Client: The target is a maleylpyruvate isomerase family protein from Brevibacterium.

Target sequence: MDERLVENFAEAARWVEALVGRIDPRAWDGPGLGDWSLRALVGHTSRSLLTVEAYLAAPADEVALESPEAYFAFVATQTSTDPGAVFERGVAAGEALGSDLGRALSEIADRVIPLVQSAEDRVMTTAAGPMLLSAYLPTRTFELTVHGLDIAAAAGITASAPRGPLVESLGIAARLAVHGGDGERVLLALTGRTALGDRFSVLD

Starting minibinder: GRRRRRLARLERLQQAFLRFFGPLYNAALRRYESSKNRRERRRQRRRLQAIFDAMTWFDDYMLIEIFKARRE

In silico complex, binder last:
């Protein structure tokens, strides 16, 4: 498996851990993202590590989704039919982390990162179907990178995403844009010809 | 101890569930991808949605319970 994928996942995970450790505990039950509190947002984000741990323990035989962009395109069709379930999962995950979110994230990262670093590429069962670790892991780096920025914004922390995870995540977003028919629109916007418009997303 | 036995049981249950649903989900996805008319495609999409909902609910529940058991 490409060592860069593991390095980017680890960098994104440690970056999020560090952001969480910088947040005033009094801010945890305040605004986070949309209807989520900051606690719920961090809880949701922690599942990007916890699912890798769980799925590595559940091998499968046959790949269903072959790429990170296939994963996001599929999940978008499911999320649009039950958005309330996504909200409630974040709330529950945030509550489970307890009163010291920084310590919780450190414990999770310290357990999961070595598992990924020692793993060989394999087909794993995921909630979206069987995927190779090398196809699933970039979806988690993407989630950690984007939600790390969301956490920083909600907490009023000036932060830059680490370069490797950021470049990898932008690559996924570009492939999603092409997949969804917005490739030219995004390319023109990124080259300064047009604007993308309010609330544009490649994840819809 | 009691904590270790509970954690091991939770982990075994999680693994068994994921291994049971993997083939089921893959078969449903293949049917969806091979559908050639709109009615069949909508029907297979609804089946995939039901499996996805069940897996995400169980996955969410088990991840939280295992995390809590580790911290006890």
């Amino acid at each position: 498996m490409d060592e860069r994928l593991v390095e980017n996942f680890a960098e994104a995970a440690r970056w999020v851990e560090a952001l969480v450790g910088r947040i005033d505990p009094r801010a945890w039950d305040g605004p986070g993202l949309g209807d989520w509190s900051l606690r719920a947002l961090v809880g949701h984000t922690s599942r990007s590590l916890l699912t890798v741990e769980a799925y590595l323990a559940a091998p499968a035989d046959e790949v269903a989704l072959e790429s990170p962009e296939a994963y996001f395109a599929f999940v978008a069709t499911q999320t649009s039919t039950d958005p309330g379930a996504v909200f409630e999962r974040g709330v529950a995950a945030g509550e489970a982390l307890g009163s010291d979110l920084g310590r919780a994230l450190s414990e999770i990262a310290d357990r999961v990162i070595p598992l990924v670093q020692s793993a060989e590429d394999r087909v794993m069962t995921t909630a979206a179907g069987p995927m190779l670790l090398s196809a699933y892991l970039p979806t988690r780096t993407f989630e950690l990178t984007v939600h790390g920025l969301d956490i920083a914004a909600a907490a009023g922390i000036t932060a830059s995403a680490p370069r490797g995870p950021l470049v990898e995540s932008l690559g996924i977003a570009a492939r999603l844009a092409v997949h969804g028919g917005d490739g030219e629109r995004v390319l023109l916007a990124l080259t300064g010809r047009t604007a993308l418009g309010d609330r544009f997303s490649v994840l819809d | 101890g009691r904590r270790r036995r509970r954690l091991a049981r939770l982990e075994r249950l999680q693994q068994a569930f994921l291994r049971f649903f993997g083939p089921l989900y893959n078969a449903a996805l293949r049917r969806y991808e091979s559908s050639k008319n709109r009615r069949e495609r909508r029907r297979q999409r609804r089946r995939l949605q039901a499996i996805f909902d069940a897996m995400t609910w169980f996955d969410d529940y088990m991840l939280i319970e295992i995390f809590k058991a580790r911290r006890e």

Consultant: The structures here are modeled, and every effect on binding is a prediction, not a measurement.

Client: Binder Arg71, on helix 2, forms a salt bridge with target Glu107. If we swap arginine 71 to isoleucine, is the complex more or less stable?

Consultant: Less stable, by prediction, so arginine stays. The isoleucine's placement is uncertain, but an uncharged side chain cannot form that bridge, which may explain the loss.

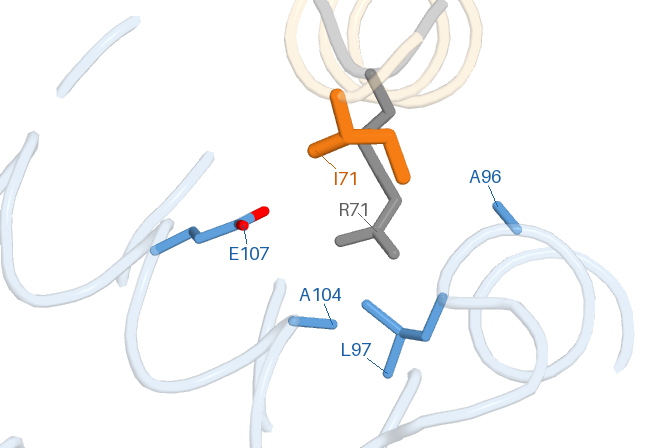
Arginine 71 to isoleucine, with the old side chain gray, the new one orange, and target residues including Leu97 and Glu107 blue. Only one of the repeated predictions is pictured each time, with dashes for its possible hydrogen bonds; the description keeps to bonds found in a majority of the models.

Client: On helix 1, binder Asn26 hydrogen-bonds to target Glu62 and rests against Pro130. How does asparagine 26 to methionine change engagement?

Consultant: It strengthens predicted engagement, so this variant becomes the parent sequence for further swaps. Methionine lies against target Glu62, Ala64 and Pro130, and its broader nonpolar contact probably outweighs the lost hydrogen bond.

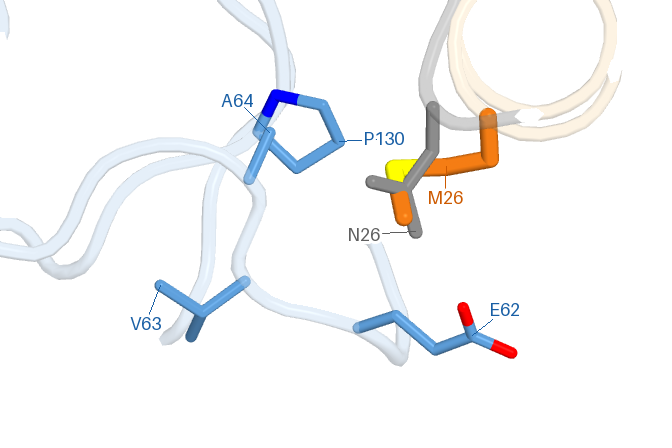
Asparagine 26 to methionine, with target Glu62, Val63, Ala64 and Pro130.

Client: Binder Tyr25 contacts target Ala64, Phe74, Ala128 and Gly129, and hydrogen-bonds to the Ala128 backbone. Does tyrosine 25 to phenylalanine gain or lose affinity against the parent sequence?

Consultant: It gains predicted affinity and is kept. The ring keeps those neighbors without the hydrogen bond, and binder Met26 now reaches target Val63. In this largely nonpolar patch, burying a hydroxyl may cost more than its bond returns.

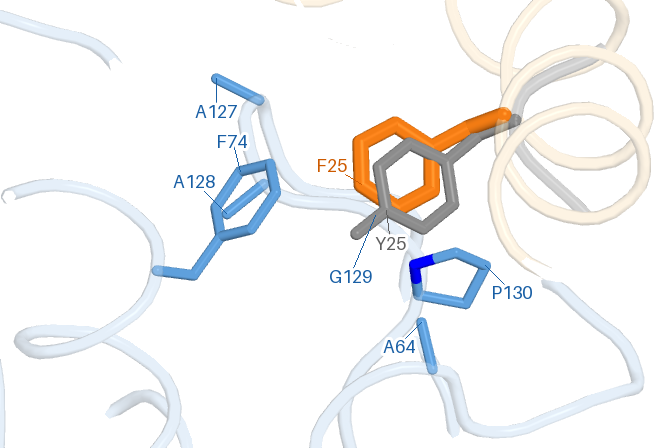
Tyrosine 25 to phenylalanine, with target Ala64, Phe74, Ala128 and Gly129.

Client: Binder Asp53, on helix 2, only grazes target Thr81. With aspartate 53 to phenylalanine, is the complex more or less stable?

Consultant: The modeled complex is less stable, so aspartate stays. The ring finds no lasting partner, and binder Phe52 loses contact with target Val75. A large hydrophobic group left unburied is a plausible cost.

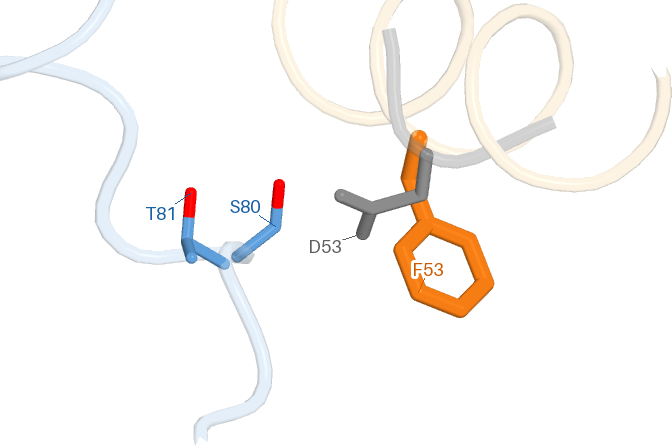
Aspartate 53 to phenylalanine, with target Ser80 and Thr81.

Client: Binder Phe25 sits against target Ala64, Phe74, Ala128 and Gly129. What does phenylalanine 25 to tryptophan do to engagement?

Consultant: It weakens computed engagement, and phenylalanine remains. Tryptophan trades target Ala64 for Pro130 and keeps the rest. Taken with tyrosine, this suggests the patch suits a smaller ring with no polar group.

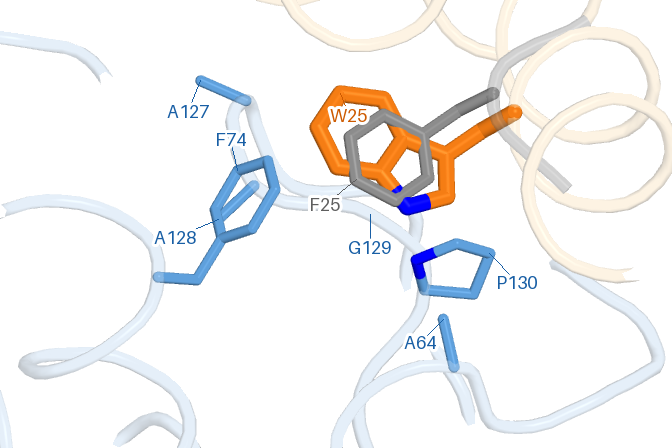
Phenylalanine 25 to tryptophan, with target Ala64, Phe74, Ala128 and Pro130.

Client: Binder Arg70, on helix 2, makes a salt bridge with target Glu53 and lies against target Arg111 despite their like charges. Does arginine 70 to tyrosine gain or lose affinity?

Consultant: It loses a great deal of predicted affinity and is dropped. Tyrosine still touches target Arg111, but the bridge is gone. Binder Gln15, Leu18 and Ile64 also lose target Ala57, Tyr55 and Ala93, respectively, so the swap may disturb how both helices sit.

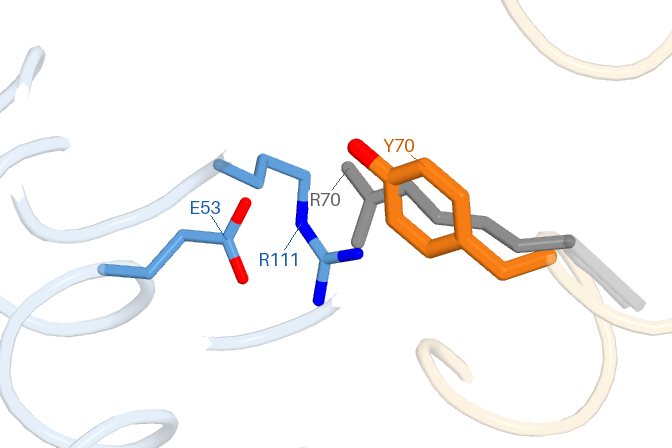
Arginine 70 to tyrosine, with target Glu53 and Arg111.

Client: Binder Leu18, on helix 1, nestles among target Tyr55, Ala58 and Thr125. Does leucine 18 to phenylalanine make the complex more or less stable?

Consultant: Less stable in the model, so leucine stays. The ring meets the same residues, so the contacts don't explain the loss; its shape may simply fit less well.

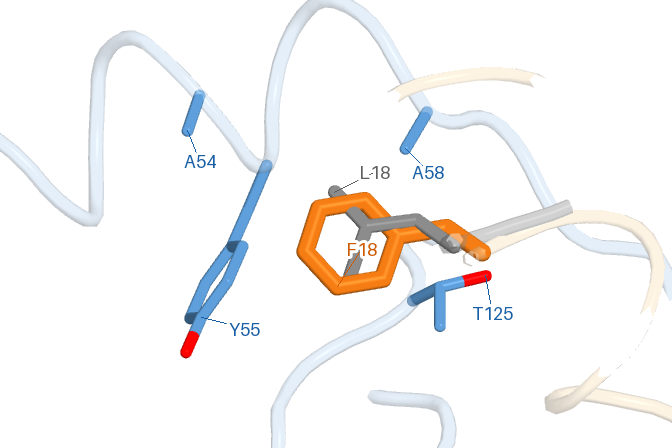
Leucine 18 to phenylalanine, with target Tyr55, Ala58 and Thr125.

Client: Binder Phe67, on helix 2, leans on target Ala96, Leu97 and Ile108. How does phenylalanine 67 to serine change engagement?

Consultant: It strengthens predicted engagement and joins the parent sequence. Serine touches only target Ala96, while binder Arg71 gains contact with target Gly98 and loses its bridge to Glu107. These contacts don't readily explain the gain, though the ring may crowd this spot.

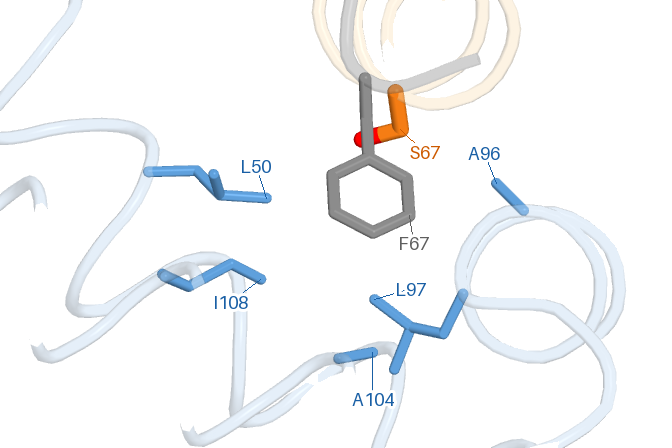
Phenylalanine 67 to serine, with target Ala96, Leu97 and Ile108.

Client: Binder Gln14, on helix 1, just brushes target Ala54. Does the glutamine 14 to arginine variant gain or lose affinity?

Consultant: Its computed affinity falls sharply, so glutamine stays. Arginine makes fuller contact with target Ala54, which doesn't account for the drop. One possibility is that its charge is partly buried without a partner.

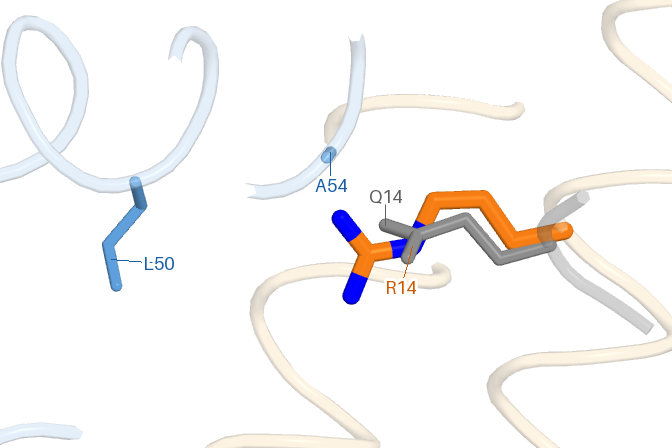
Glutamine 14 to arginine, with target Leu50 and Ala54.

Client: Binder Asp53 now skims target Thr79 and Thr81. With aspartate 53 to threonine, is the complex more or less stable?

Consultant: About equally stable, by prediction, and the parent sequence stands. Threonine only grazes target Thr81, so probably neither side chain contributes much.

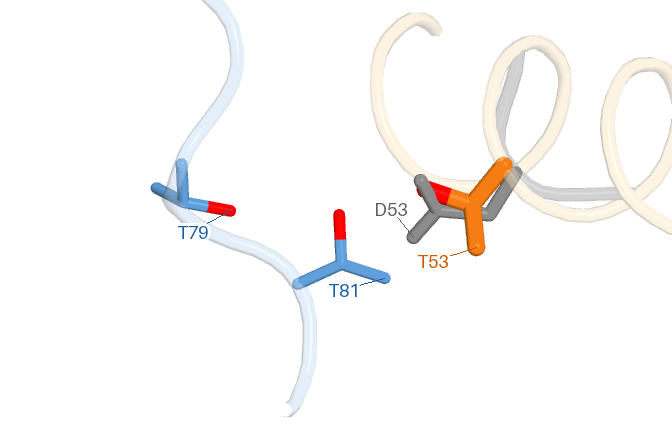
Aspartate 53 to threonine, with target Thr79 and Thr81.

Client: Binder Ala27, on helix 1, has no lasting contact with the target. How does alanine 27 to arginine affect engagement?

Consultant: It leaves modeled engagement about the same and isn't kept. Arginine finds no partner either, likely because this position lies outside the interface.

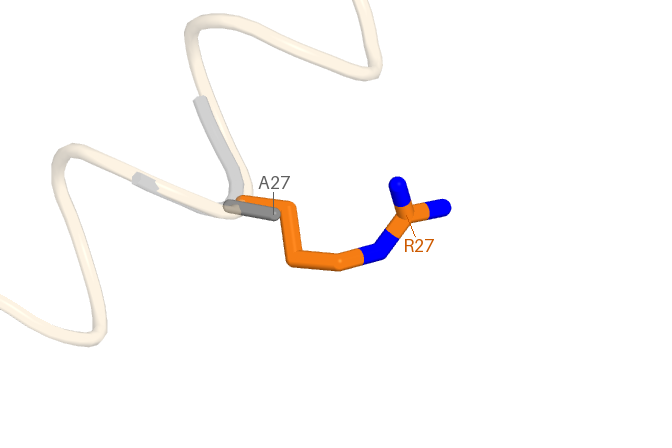
Alanine 27 to arginine, with no target residue near enough to show.

Client: Binder Met55, on helix 2, touches target Ala127. Does methionine 55 to glutamine gain or lose affinity?

Consultant: It is predicted to gain affinity and is carried forward. Glutamine keeps that contact and hydrogen-bonds to the backbone of target Thr126, although binder Phe52 loses target Ala128. The likely benefit is an amide, at similar reach, that satisfies a backbone polar group.

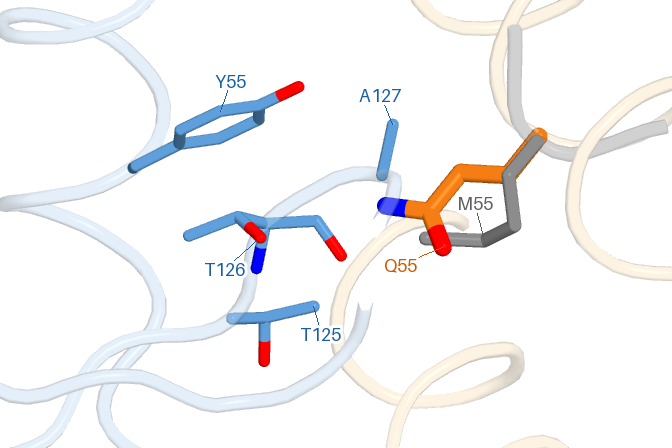
Methionine 55 to glutamine, with target Thr125, Thr126 and Ala127.

Client: Binder Asp53 still sits at the fringe of target Thr79 and Thr81. Does aspartate 53 to serine leave the complex more or less stable?

Consultant: About equally stable in the model, so aspartate stays. Serine hydrogen-bonds to target Ser80, and binder Arg71 to the backbone of target Ala96, but binder Gln49 loses its bond to the backbone of target Thr79. These changes may cancel.

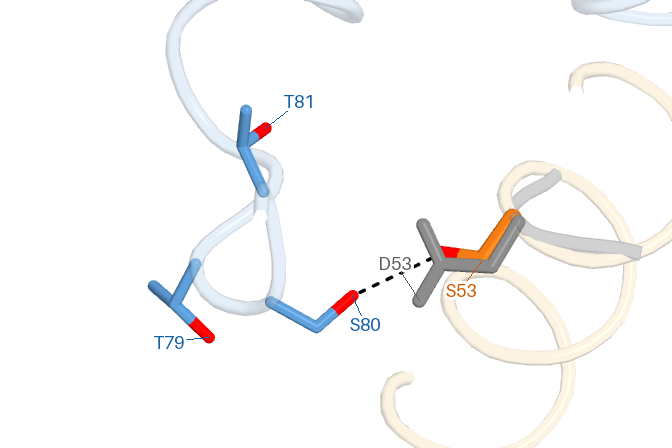
Aspartate 53 to serine, with target Thr79, Ser80 and Thr81.

Client: Binder Phe52, on helix 2, lies against target Phe74, Val75, Gln78 and Ala127. How does phenylalanine 52 to serine change engagement?

Consultant: Predicted engagement is essentially unchanged, and phenylalanine remains. Serine still touches target Phe74 and hydrogen-bonds to Gln78 and the Ala127 backbone. Binder Asp53 also bonds to target Gln78, while binder Gln49 loses its bond to target Thr79. Polar contacts appear to compensate for the lost packing.

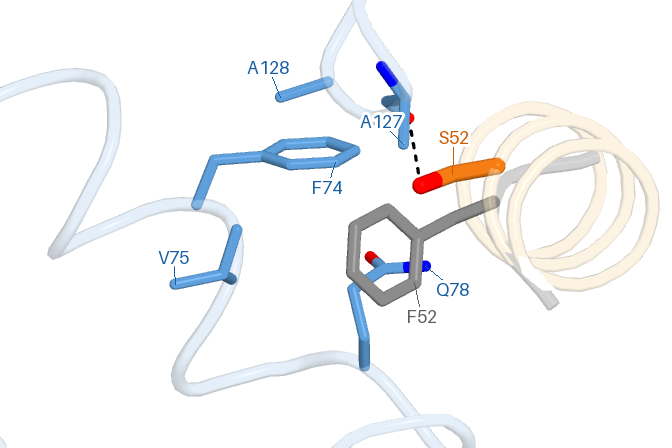
Phenylalanine 52 to serine, with target Phe74, Val75, Gln78 and Ala127.

Client: Binder Leu63, on helix 2, rests on target Leu50. Does leucine 63 to asparagine gain or lose affinity?

Consultant: It loses computed affinity, so leucine stays. Asparagine still meets target Leu50, binder Arg19 reaches target Pro59, and binder Arg71 bonds to the backbone of target Ala96. Even so, a polar amide is probably a poor partner for the target's nonpolar leucine.

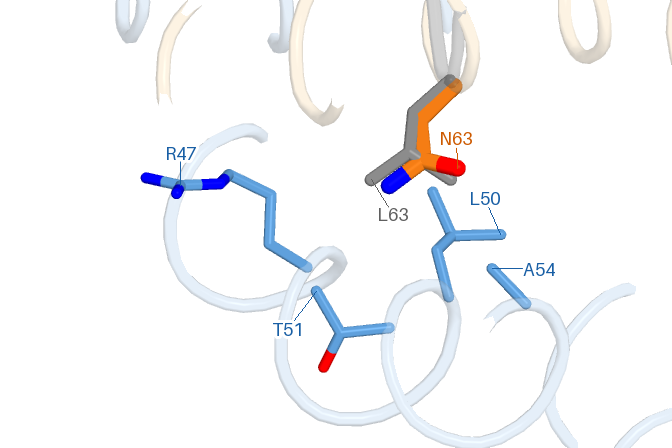
Leucine 63 to asparagine, with target Arg47, Leu50 and Thr51.

Client: Binder Asp53 has only glancing contact with target Thr79 and Thr81. With Gln55 now in the parent sequence, does aspartate 53 to threonine make the complex more or less stable?

Consultant: Again it is predicted to be about equally stable, and isn't kept. Threonine has no consistent partner. Binder Arg71 gains a bond to the backbone of target Ala96 as binder Gln49 loses its bond to target Thr79, perhaps an even trade.

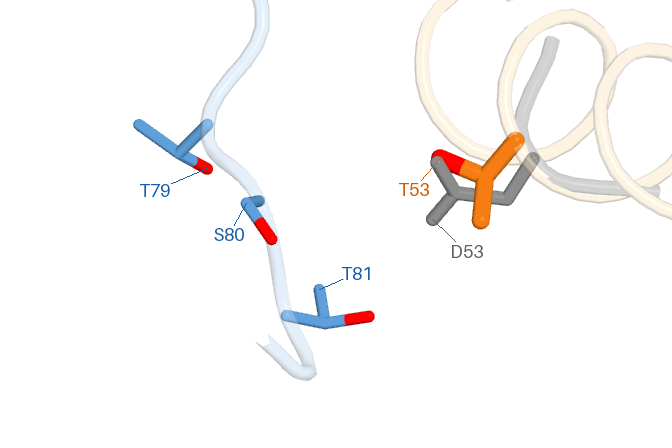
Aspartate 53 to threonine, with target Thr79, Ser80 and Thr81.

Client: Which design is best overall?

Consultant: The one combining asparagine 26 to methionine, tyrosine 25 to phenylalanine, phenylalanine 67 to serine and methionine 55 to glutamine. It is predicted to bind far better than the start, and its interface is modeled with confidence.

Final sequence: GRRRRRLARLERLQQAFLRFFGPLFMAALRRYESSKNRRERRRQRRRLQAIFDAQTWFDDYMLIEISKARRE

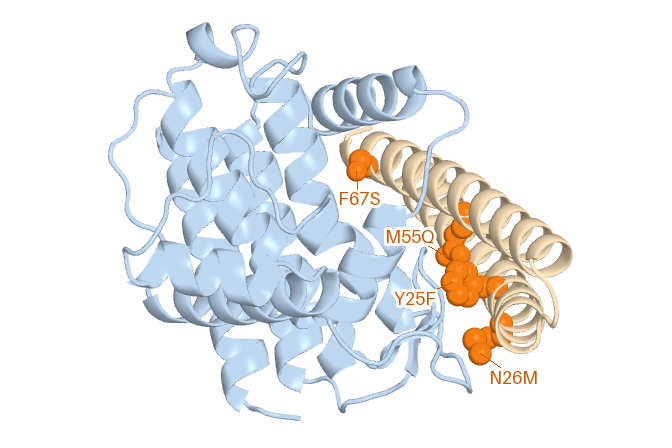
The final complex, with the target pale blue, the binder pale orange, and side chains that differ from the start as orange spheres.

Client: What does this target want from a binder?

Consultant: On helix 1, the predictions favor nonpolar side chains of fitting size: binder Leu18 against target Tyr55 and Ala58, Phe25 against target Phe74 and Ala128, and Met26 across target Glu62 to Ala64 and Pro130.

On helix 2, they favor an amide at binder position 55 for the target's Thr126 backbone, leucine at 63 for target Leu50, a small serine at 67, and arginines at 70 and 71. In the final model, binder Arg71 again bridges to target Glu107, but Arg70 lacks its bridge to target Glu53, so its role is less clear. Binder Arg30 pairs with target Glu62, Asp59 with target Tyr55, and Asp60 with target Arg47 and Arg89, though no variant tests these.

Binder position 52 accepts either ring packing or serine's hydrogen bonds, 53 tolerates small polar residues, and 27 tolerates arginine. The predictions disfavor extra bulk at 18 and 25, aromatic rings at 53, 67 and 70, arginine at 14, asparagine at 63 and isoleucine at 71.